The target is an archaeal transcriptional regulator, or possibly one domain of it: MDGANNGKMQEERYAIDERRQVVDKILNALADKYNRLILTSTIDEPKSALQISKEHGIPASTVYRKLHMLEKDGLIKVDGSVIDNGKRYYLYKSNIKAINIIFTMNTLKVDVILNKDMKRSAYW

The starting binder is a nanobody: QVQLVESGGGLVQVGGSLRLSCVVSGSILSRHTMGWYRQAPGKRREMVADIFGSGSTDYAGSVKGRFTISRDNAKKTSYLQMNNVKPEDTGVYYCRLARILDYWGQGTQVTVSS

Modelled complex:
Amino acid sequence: MDGANNGKMQEERYAIDERRQVVDKILNALADKYNRLILTSTIDEPKSALQISKEHGIPASTVYRKLHMLEKDGLIKVDGSVIDNGKRYYLYKSNIKAINIIFTMNTLKVDVILNKDMKRSAYW
Amino acid sequence: QVQLVESGGGLVQVGGSLRLSCVVSGSILSRHTMGWYRQAPGKRREMVADIFGSGSTDYAGSVKGRFTISRDNAKKTSYLQMNNVKPEDTGVYYCRLARILDYWGQGTQVTVSS
Repeated sequence: MDGANNGKMQEERYAIDERRQVVDKILNALADKYNRLILTSTIDEPKSALQISKEHGIPASTVYRKLHMLEKDGLIKVDGSVIDNGKRYYLYKSNIKAINIIFTMNTLKVDVILNKDMKRSAYW
Repeated sequence: QVQLVESGGGLVQVGGSLRLSCVVSGSILSRHTMGWYRQAPGKRREMVADIFGSGSTDYAGSVKGRFTISRDNAKKTSYLQMNNVKPEDTGVYYCRLARILDYWGQGTQVTVSS
């Protein structure tokens, strides 16, 4: 029969489920104070894990662990690198510029203002 | 407009190997996490592997030691090398580029025959 209509309905359901998962990822990430510091401090300028650690007094191992999960969830990205004493350090930049959260008894809505990519396509 | 195009799917015998490719086109300027997910009929889409901007990788437990994810940043491509495939590896494989609303390819079918 008309498989195109059935496929479109399933794609719409997958899109709804995907948006719910994104909302959950954002809320879970923002519940963590270190994630909030990492994201806010990298909105305007890419920073290494060591810079973030030093600026906020967070153990470096903790910053790397948080960056790992933020990268996995697509909330942060690598936007450059620097070499210091022969070692390469990746620079991280938030994918998020701002977030609006509206929670009512009938609604949980998360609106995200995206942070624009830097002009560094050589790292692709 | 960002697009992800998978290739390399098909029929493969149990114990065999297959290599999937995903090419990203469009104006993506940074190294976002890329990944491979799969979906068997009647099941949820599940993570198979992620490769981060740093080159670090994560794998689902069911594929560790058998599958390898890699990326070629100059070609904007991620690869999934599937070795020693099993019947449970059958499904549609989707390429993912992680951003807040992820970019997904249309999928490529992998069928493992006994």

Numbering is sequential along each chain and follows no antibody scheme. All structures and effects on binding are computed, not measured.

The site spans helices, strands and loops. The nanobody's CDR1 lies along the target's Lys77 to Asp79 strand and reaches its terminal Trp124. CDR2 covers the target helix bearing His68, Glu71 and Lys72. From CDR3, Ile100 meets a hydrophobic patch formed by target Ile96, Val112 and Leu114.

Variant D50Y+F52W behaves as a severely compromised binder in the prediction, compared with the starting design. Originally, binder Asp50 forms a salt bridge with target Lys72, while Phe52 rests against the target's His68, Glu71 and Lys72. The variant cannot be placed reliably, so lost charge pairing and crowding by larger rings are only plausible explanations. The starting design remains the current lead.

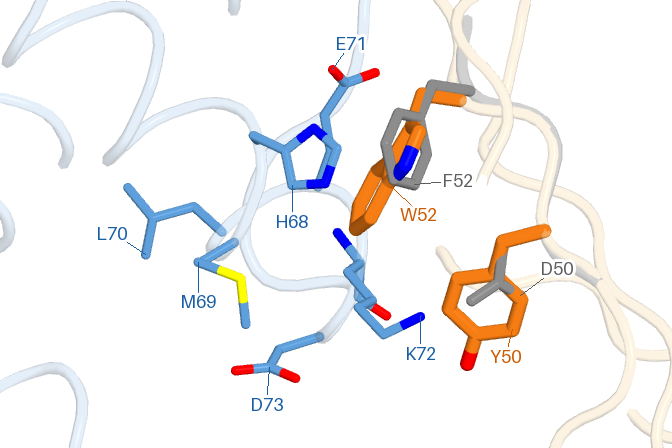
D50Y+F52W is overlaid on the earlier pose near target His68, Glu71 and Lys72, with old side chains gray, new ones orange and target residues blue. These views use one predicted model apiece and draw its polar contacts as dashes; the discussion ignores those that don't recur across predictions.

Variant T33A+S54A is predicted to be strongly affinity-enhancing. Binder Thr33 hydrogen-bonds to the backbone of target Glu71, whereas Ala33 simply nestles against that residue. Ala54 keeps the serine's contact with target Tyr90. Small nonpolar groups may fit here better than hydroxyls, which are costly to bury, though neither substitution is tested alone. Despite losing the salt bridge from binder Asp58 to target Lys72, this variant becomes the current lead.

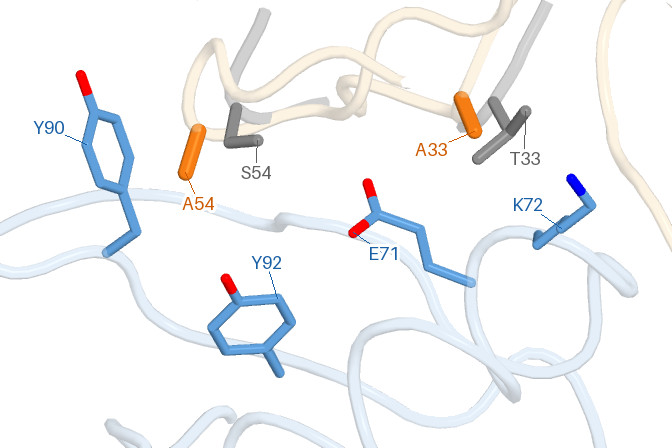
T33A+S54A is shown with target Glu71, Lys72, Tyr90 and Tyr92.

With F52K+I100R, predicted binding suffers greatly. In the current lead, binder Phe52 covers the helix and Ile100 sits against target Asn95, Ile96 and Leu114. No dependable arrangement emerges for the variant. Both substitutions put positive charge where a hydrophobic group was, probably a poor exchange beside target Lys72 and at the nonpolar patch.

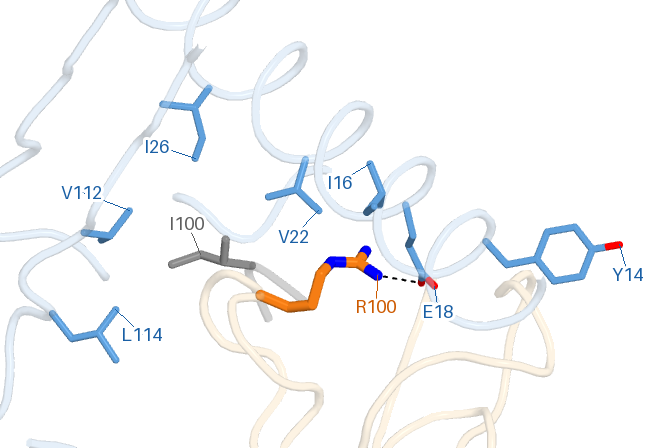
I100R is shown with target Glu18, Val22, Val112 and Leu114.

Variant A33R+G53S+A54E is modelled as a much weaker binder. The small binder residues it replaces lie close against target Glu71 and Tyr90, with the Gly53 backbone hydrogen-bonded to Glu71. Arginine might seem a natural partner for that glutamate, but the variant finds no convincing fit. Long charged side chains at 33 and 54 may be hard to accommodate.

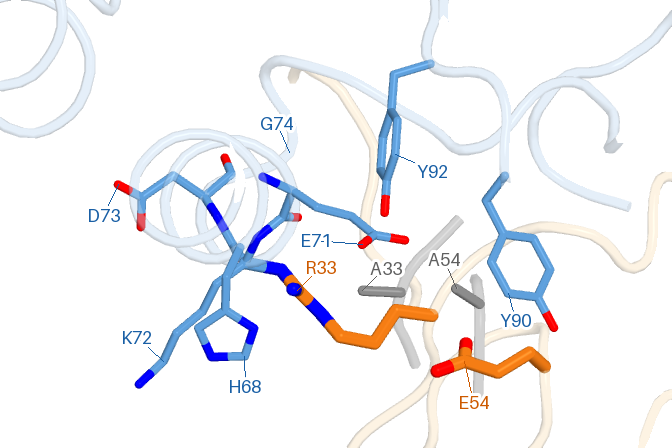
A33R and A54E are shown near target Glu71, Lys72 and Tyr90.

Variant H32E+G53F is computed to be roughly affinity-preserving. Binder Glu32 gives up the histidine's contact with target Lys77, while Phe53 keeps the backbone bond to target Glu71 and adds packing against Val78 and Tyr90. The nanobody shifts, and its Arg31 trades a backbone bond with target Val78 for a salt bridge to Asp79, which loses its bond to binder Ser30. Gains and losses appear to cancel, and the current lead stands.

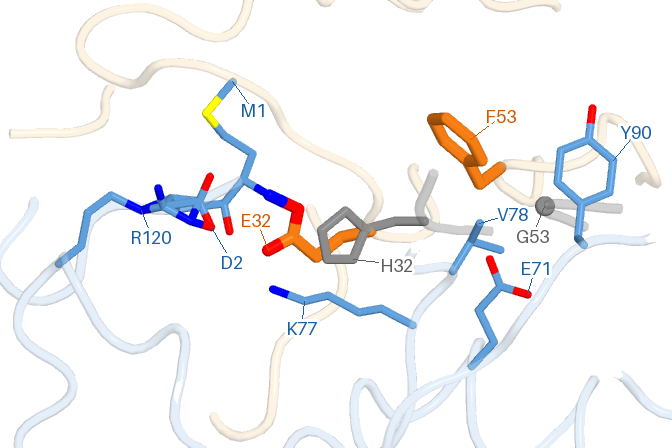
H32E+G53F is shown with target Glu71, Lys77, Val78 and Tyr90.

For L29R+S30R+G53N, predicted binding falls sharply. Beforehand, binder Leu29 only grazes the target's tail, but Ser30 lies against target Lys77 and hydrogen-bonds to Asp79. The variant's placement is uncertain. Arg30 may sacrifice that short bond while bringing like charge toward the lysine, although the other substitutions could also contribute.

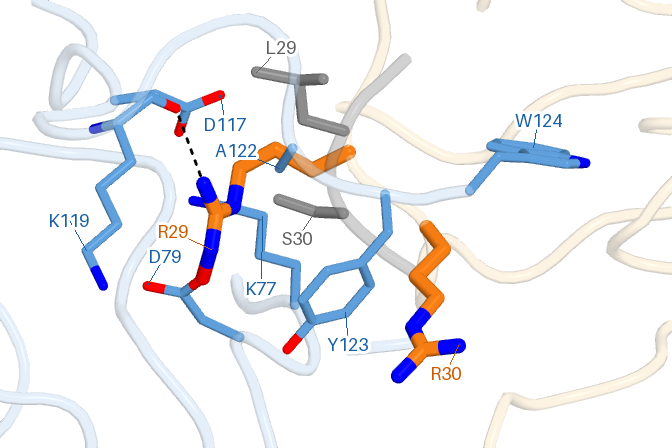
L29R and S30R are shown near target Lys77, Asp79, Asp117 and Lys119.

Variant F52L+S56I behaves, in the model, as a binder about equivalent to the current lead. Binder Leu52 retains the phenylalanine's contacts with target His68 and Glu71, though not Lys72, and Ile56 merely brushes His68, as serine did. Binder Leu29 gains a backbone bond to target Tyr123. An aromatic ring thus seems dispensable at 52, but neither substitution is carried forward.

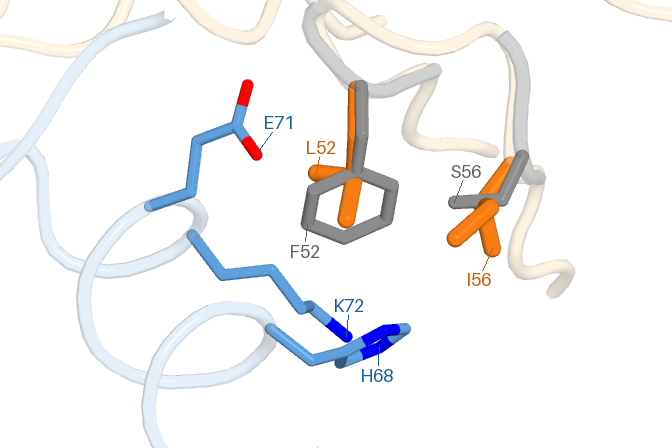
F52L+S56I is shown with target His68, Glu71 and Lys72.

Variant R31P+I100V is predicted to be affinity-enhancing. Binder Pro31, having no amide hydrogen, loses the arginine's backbone bond to target Val78 but contacts both Val78 and Trp124. Val100 keeps the backbone bond to target Gly74, adds one to Lys25, and fits against Ile96, Val112 and Leu114. Binder His32 also gains a hydrogen bond to target Asn95. A stiffer CDR1 or a better-seated CDR3 could explain the gain, and both substitutions join the current lead.

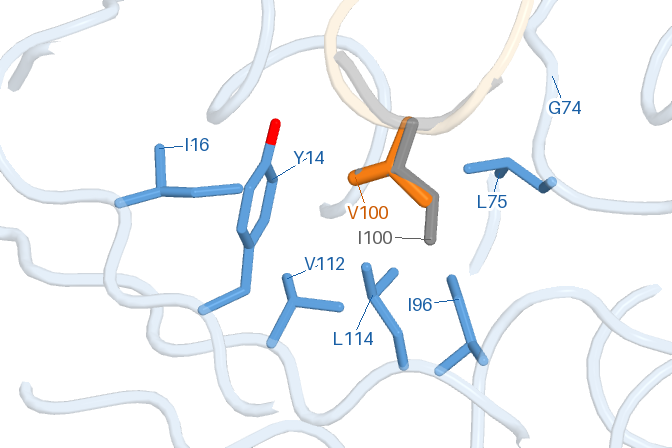
I100V is shown with target Gly74, Ile96, Val112 and Leu114.

With D58S+V100E, modelled binding suffers badly. Binder Asp58 had hydrogen-bonded to target His68, and Val100 had occupied the hydrophobic patch. The new contacts cannot be established, but serine may be too short to reach the histidine, and glutamate would pay heavily to shed water among nonpolar side chains.

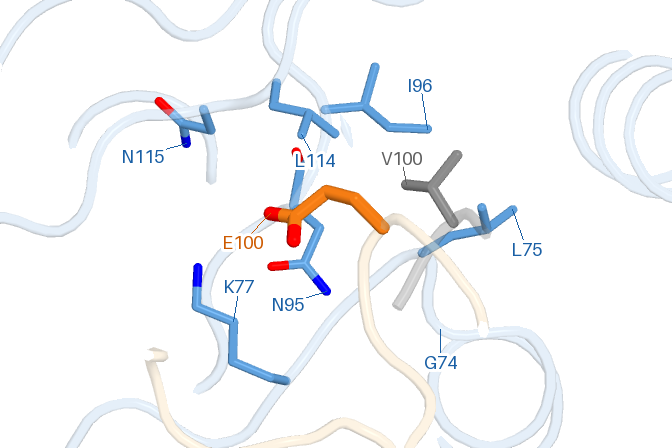
V100E is overlaid on the earlier pose near target Gly74, Ile96 and Leu114.

Variant S30R+F52R is expected to be a severely compromised binder. It removes the binder's Ser30 hydroxyl, which bonds to target Asp79, and the Phe52 ring that covers the helix. No trustworthy complex results. Each arginine would start out near a target lysine, Lys77 or Lys72, so both repulsion and bulk are reasonable suspects.

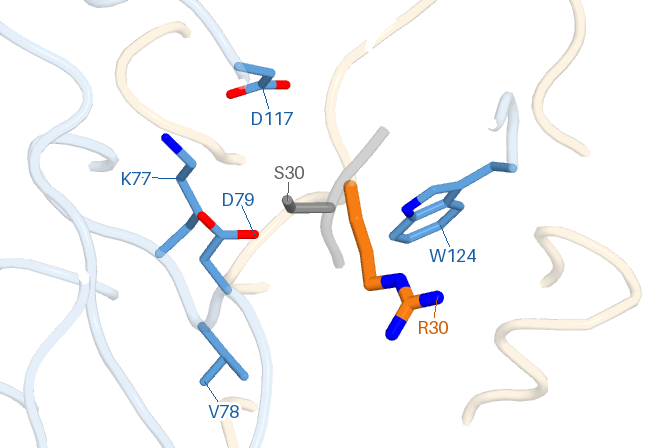
S30R is overlaid on the earlier pose near target Lys77, Asp79 and Trp124.

Variant L29F+A33G+D58T is computed to be strongly affinity-lowering. Binder Phe29 contacts target Asp117 and Lys119 just as leucine does. However, Gly33 hardly reaches target Glu71, Thr58 loses the hydrogen bond to target His68, and binder His32 no longer bonds to target Asn95. These losses suggest that the alanine's methyl group, the aspartate's carboxylate, or both are doing useful work.

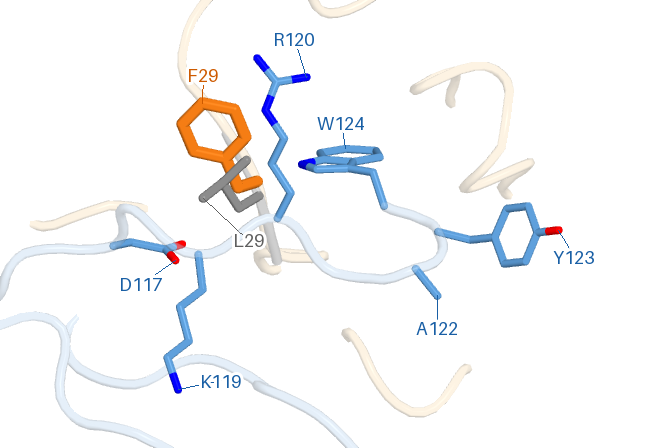
L29F is shown with target Asp117, Lys119 and Trp124.

For L29F+L101Y, predicted binding drops steeply. In the current lead, binder Leu29 meets target Asp117 and Lys119, and Leu101 leans on target Val22. The variant has no well-defined placement. Because Phe29 can preserve the leucine's contacts, suspicion falls on the larger, more polar Tyr101, but this pairing does not isolate it.

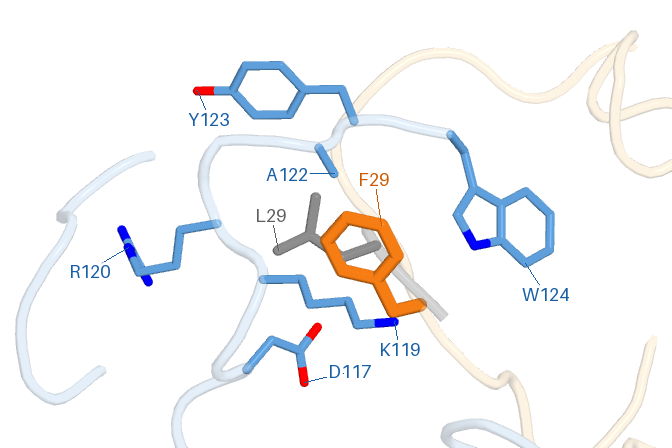
L29F is overlaid on the earlier pose near target Asp117, Lys119 and Tyr123.

Variant L29D+A98L behaves as a far poorer binder in the prediction. Binder Asp29 brings negative charge next to target Asp117 and loses the contact with Lys119. Leu98 presses against target Lys72, which alanine only skimmed. The nanobody moves, its Ser30 switching hydrogen-bond partner from target Asp79 to Lys77 and its Pro31 leaving Val78. Repulsion and added bulk may outweigh a restored salt bridge between binder Asp58 and target Lys72.

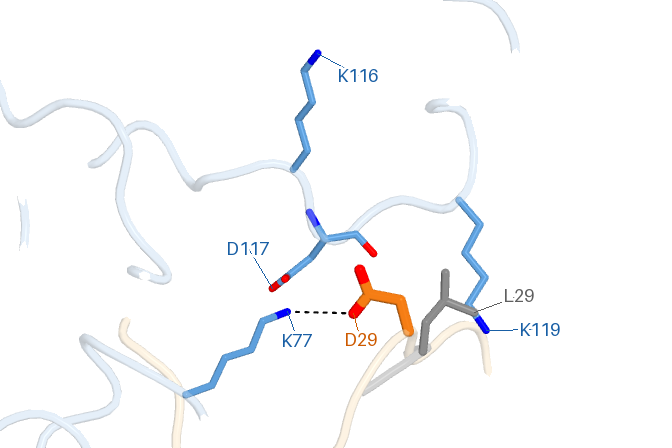
L29D is shown near target Asp117 and Lys119, with the old binder overlaid on the new pose.

Variant R96N+A98F is predicted to be strongly affinity-lowering. Binder Arg96 hydrogen-bonds to the backbone of target Lys72, whereas Asn96 finds no lasting partner. Phe98 now lies against that lysine, and the nanobody again shifts, separating its Pro31 from target Val78 and its His32 from Asn95. Both enlargements at 98 accompany displacement, which suggests there is little spare room.

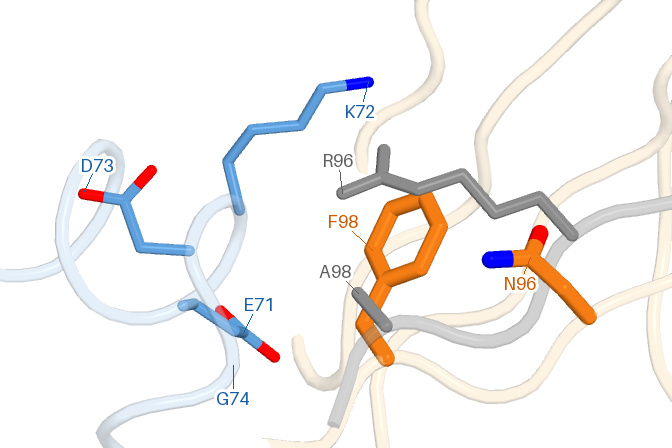
R96N+A98F is shown with target Glu71, Lys72, Asp73 and Gly74.

With L29F+H32R+R99A, predicted binding improves. Binder Phe29 maintains contact with target Asp117 and Lys119. Arg32 stays against target Lys77 but brings like charge and loses the histidine's bond to Asn95. Ala99 replaces a loosely engaged arginine and makes a backbone hydrogen bond to target Lys25. That bond may help, yet the contacts only partly explain the gain, and Phe29 has also appeared in much poorer variants. All three substitutions enter the current lead.

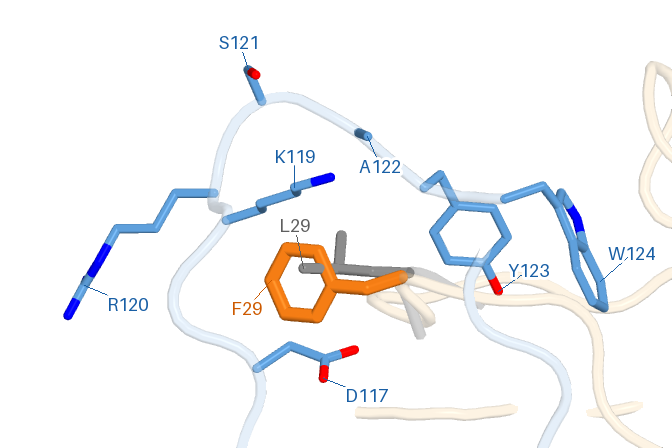
L29F is shown with target Asp117, Lys119, Tyr123 and Trp124.

Variant P31M+D50G+D58Y is modelled as a severely compromised binder. It replaces the binder's Pro31, which touches target Trp124, along with the aspartates that engage target Lys72 and His68. Its position on the target is unresolved. Removing both carboxylates probably weakens the hold on the helix, and losing proline may loosen CDR1.

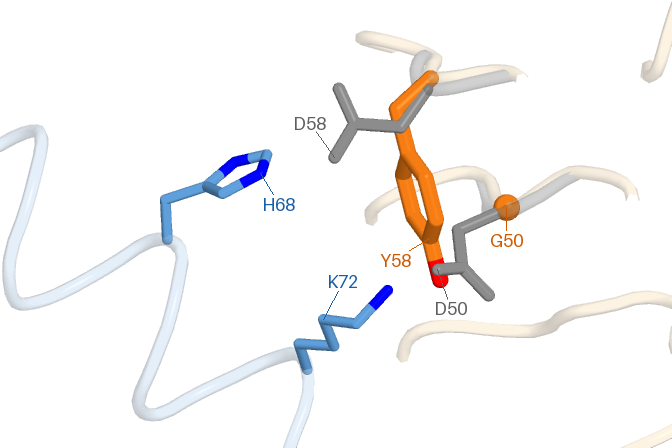
D50G and D58Y are overlaid on the earlier pose near target His68 and Lys72.

The best design overall carries L29F+R31P+H32R+T33A+S54A+R99A+I100V. Its interface is modelled with confidence, and it is predicted to bind far better than the starting nanobody.

Its sequence is: QVQLVESGGGLVQVGGSLRLSCVVSGSIFSPRAMGWYRQAPGKRREMVADIFGAGSTDYAGSVKGRFTISRDNAKKTSYLQMNNVKPEDTGVYYCRLAAVLDYWGQGTQVTVSS

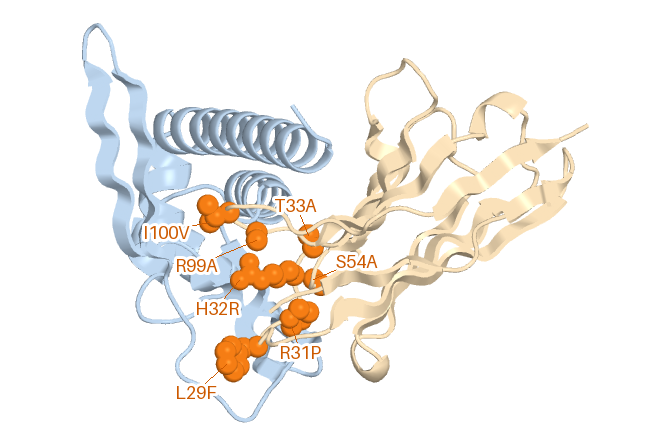
The whole final complex shows the target in pale blue and the binder in pale orange, with side chains that differ from the start as orange spheres.

Against this target, the predictions favor compact nonpolar contacts bordered by well-placed polar groups, although every preference is inferred from substitutions made in combination. At the helix, they favor binder aspartates at 50 and 58, facing target Lys72 and His68, with phenylalanine or leucine at 52 and alanines at 33 and 54. In CDR1, they favor Ser30 for its bond to target Asp79, Pro31 beside target Trp124, and a hydrophobic residue at 29, while arginine is tolerated at 32. In CDR3, they favor Arg96 reaching the target backbone, alanines at 98 and 99, valine at 100 on the hydrophobic patch, and Leu101 against target Val22.

The changes to avoid in the binder, by the same predictions, are charge at 52 or 100, arginine at 30, aspartate at 29, long charged side chains at 33 and 54, bulk at 98, and loss of either helix-facing aspartate.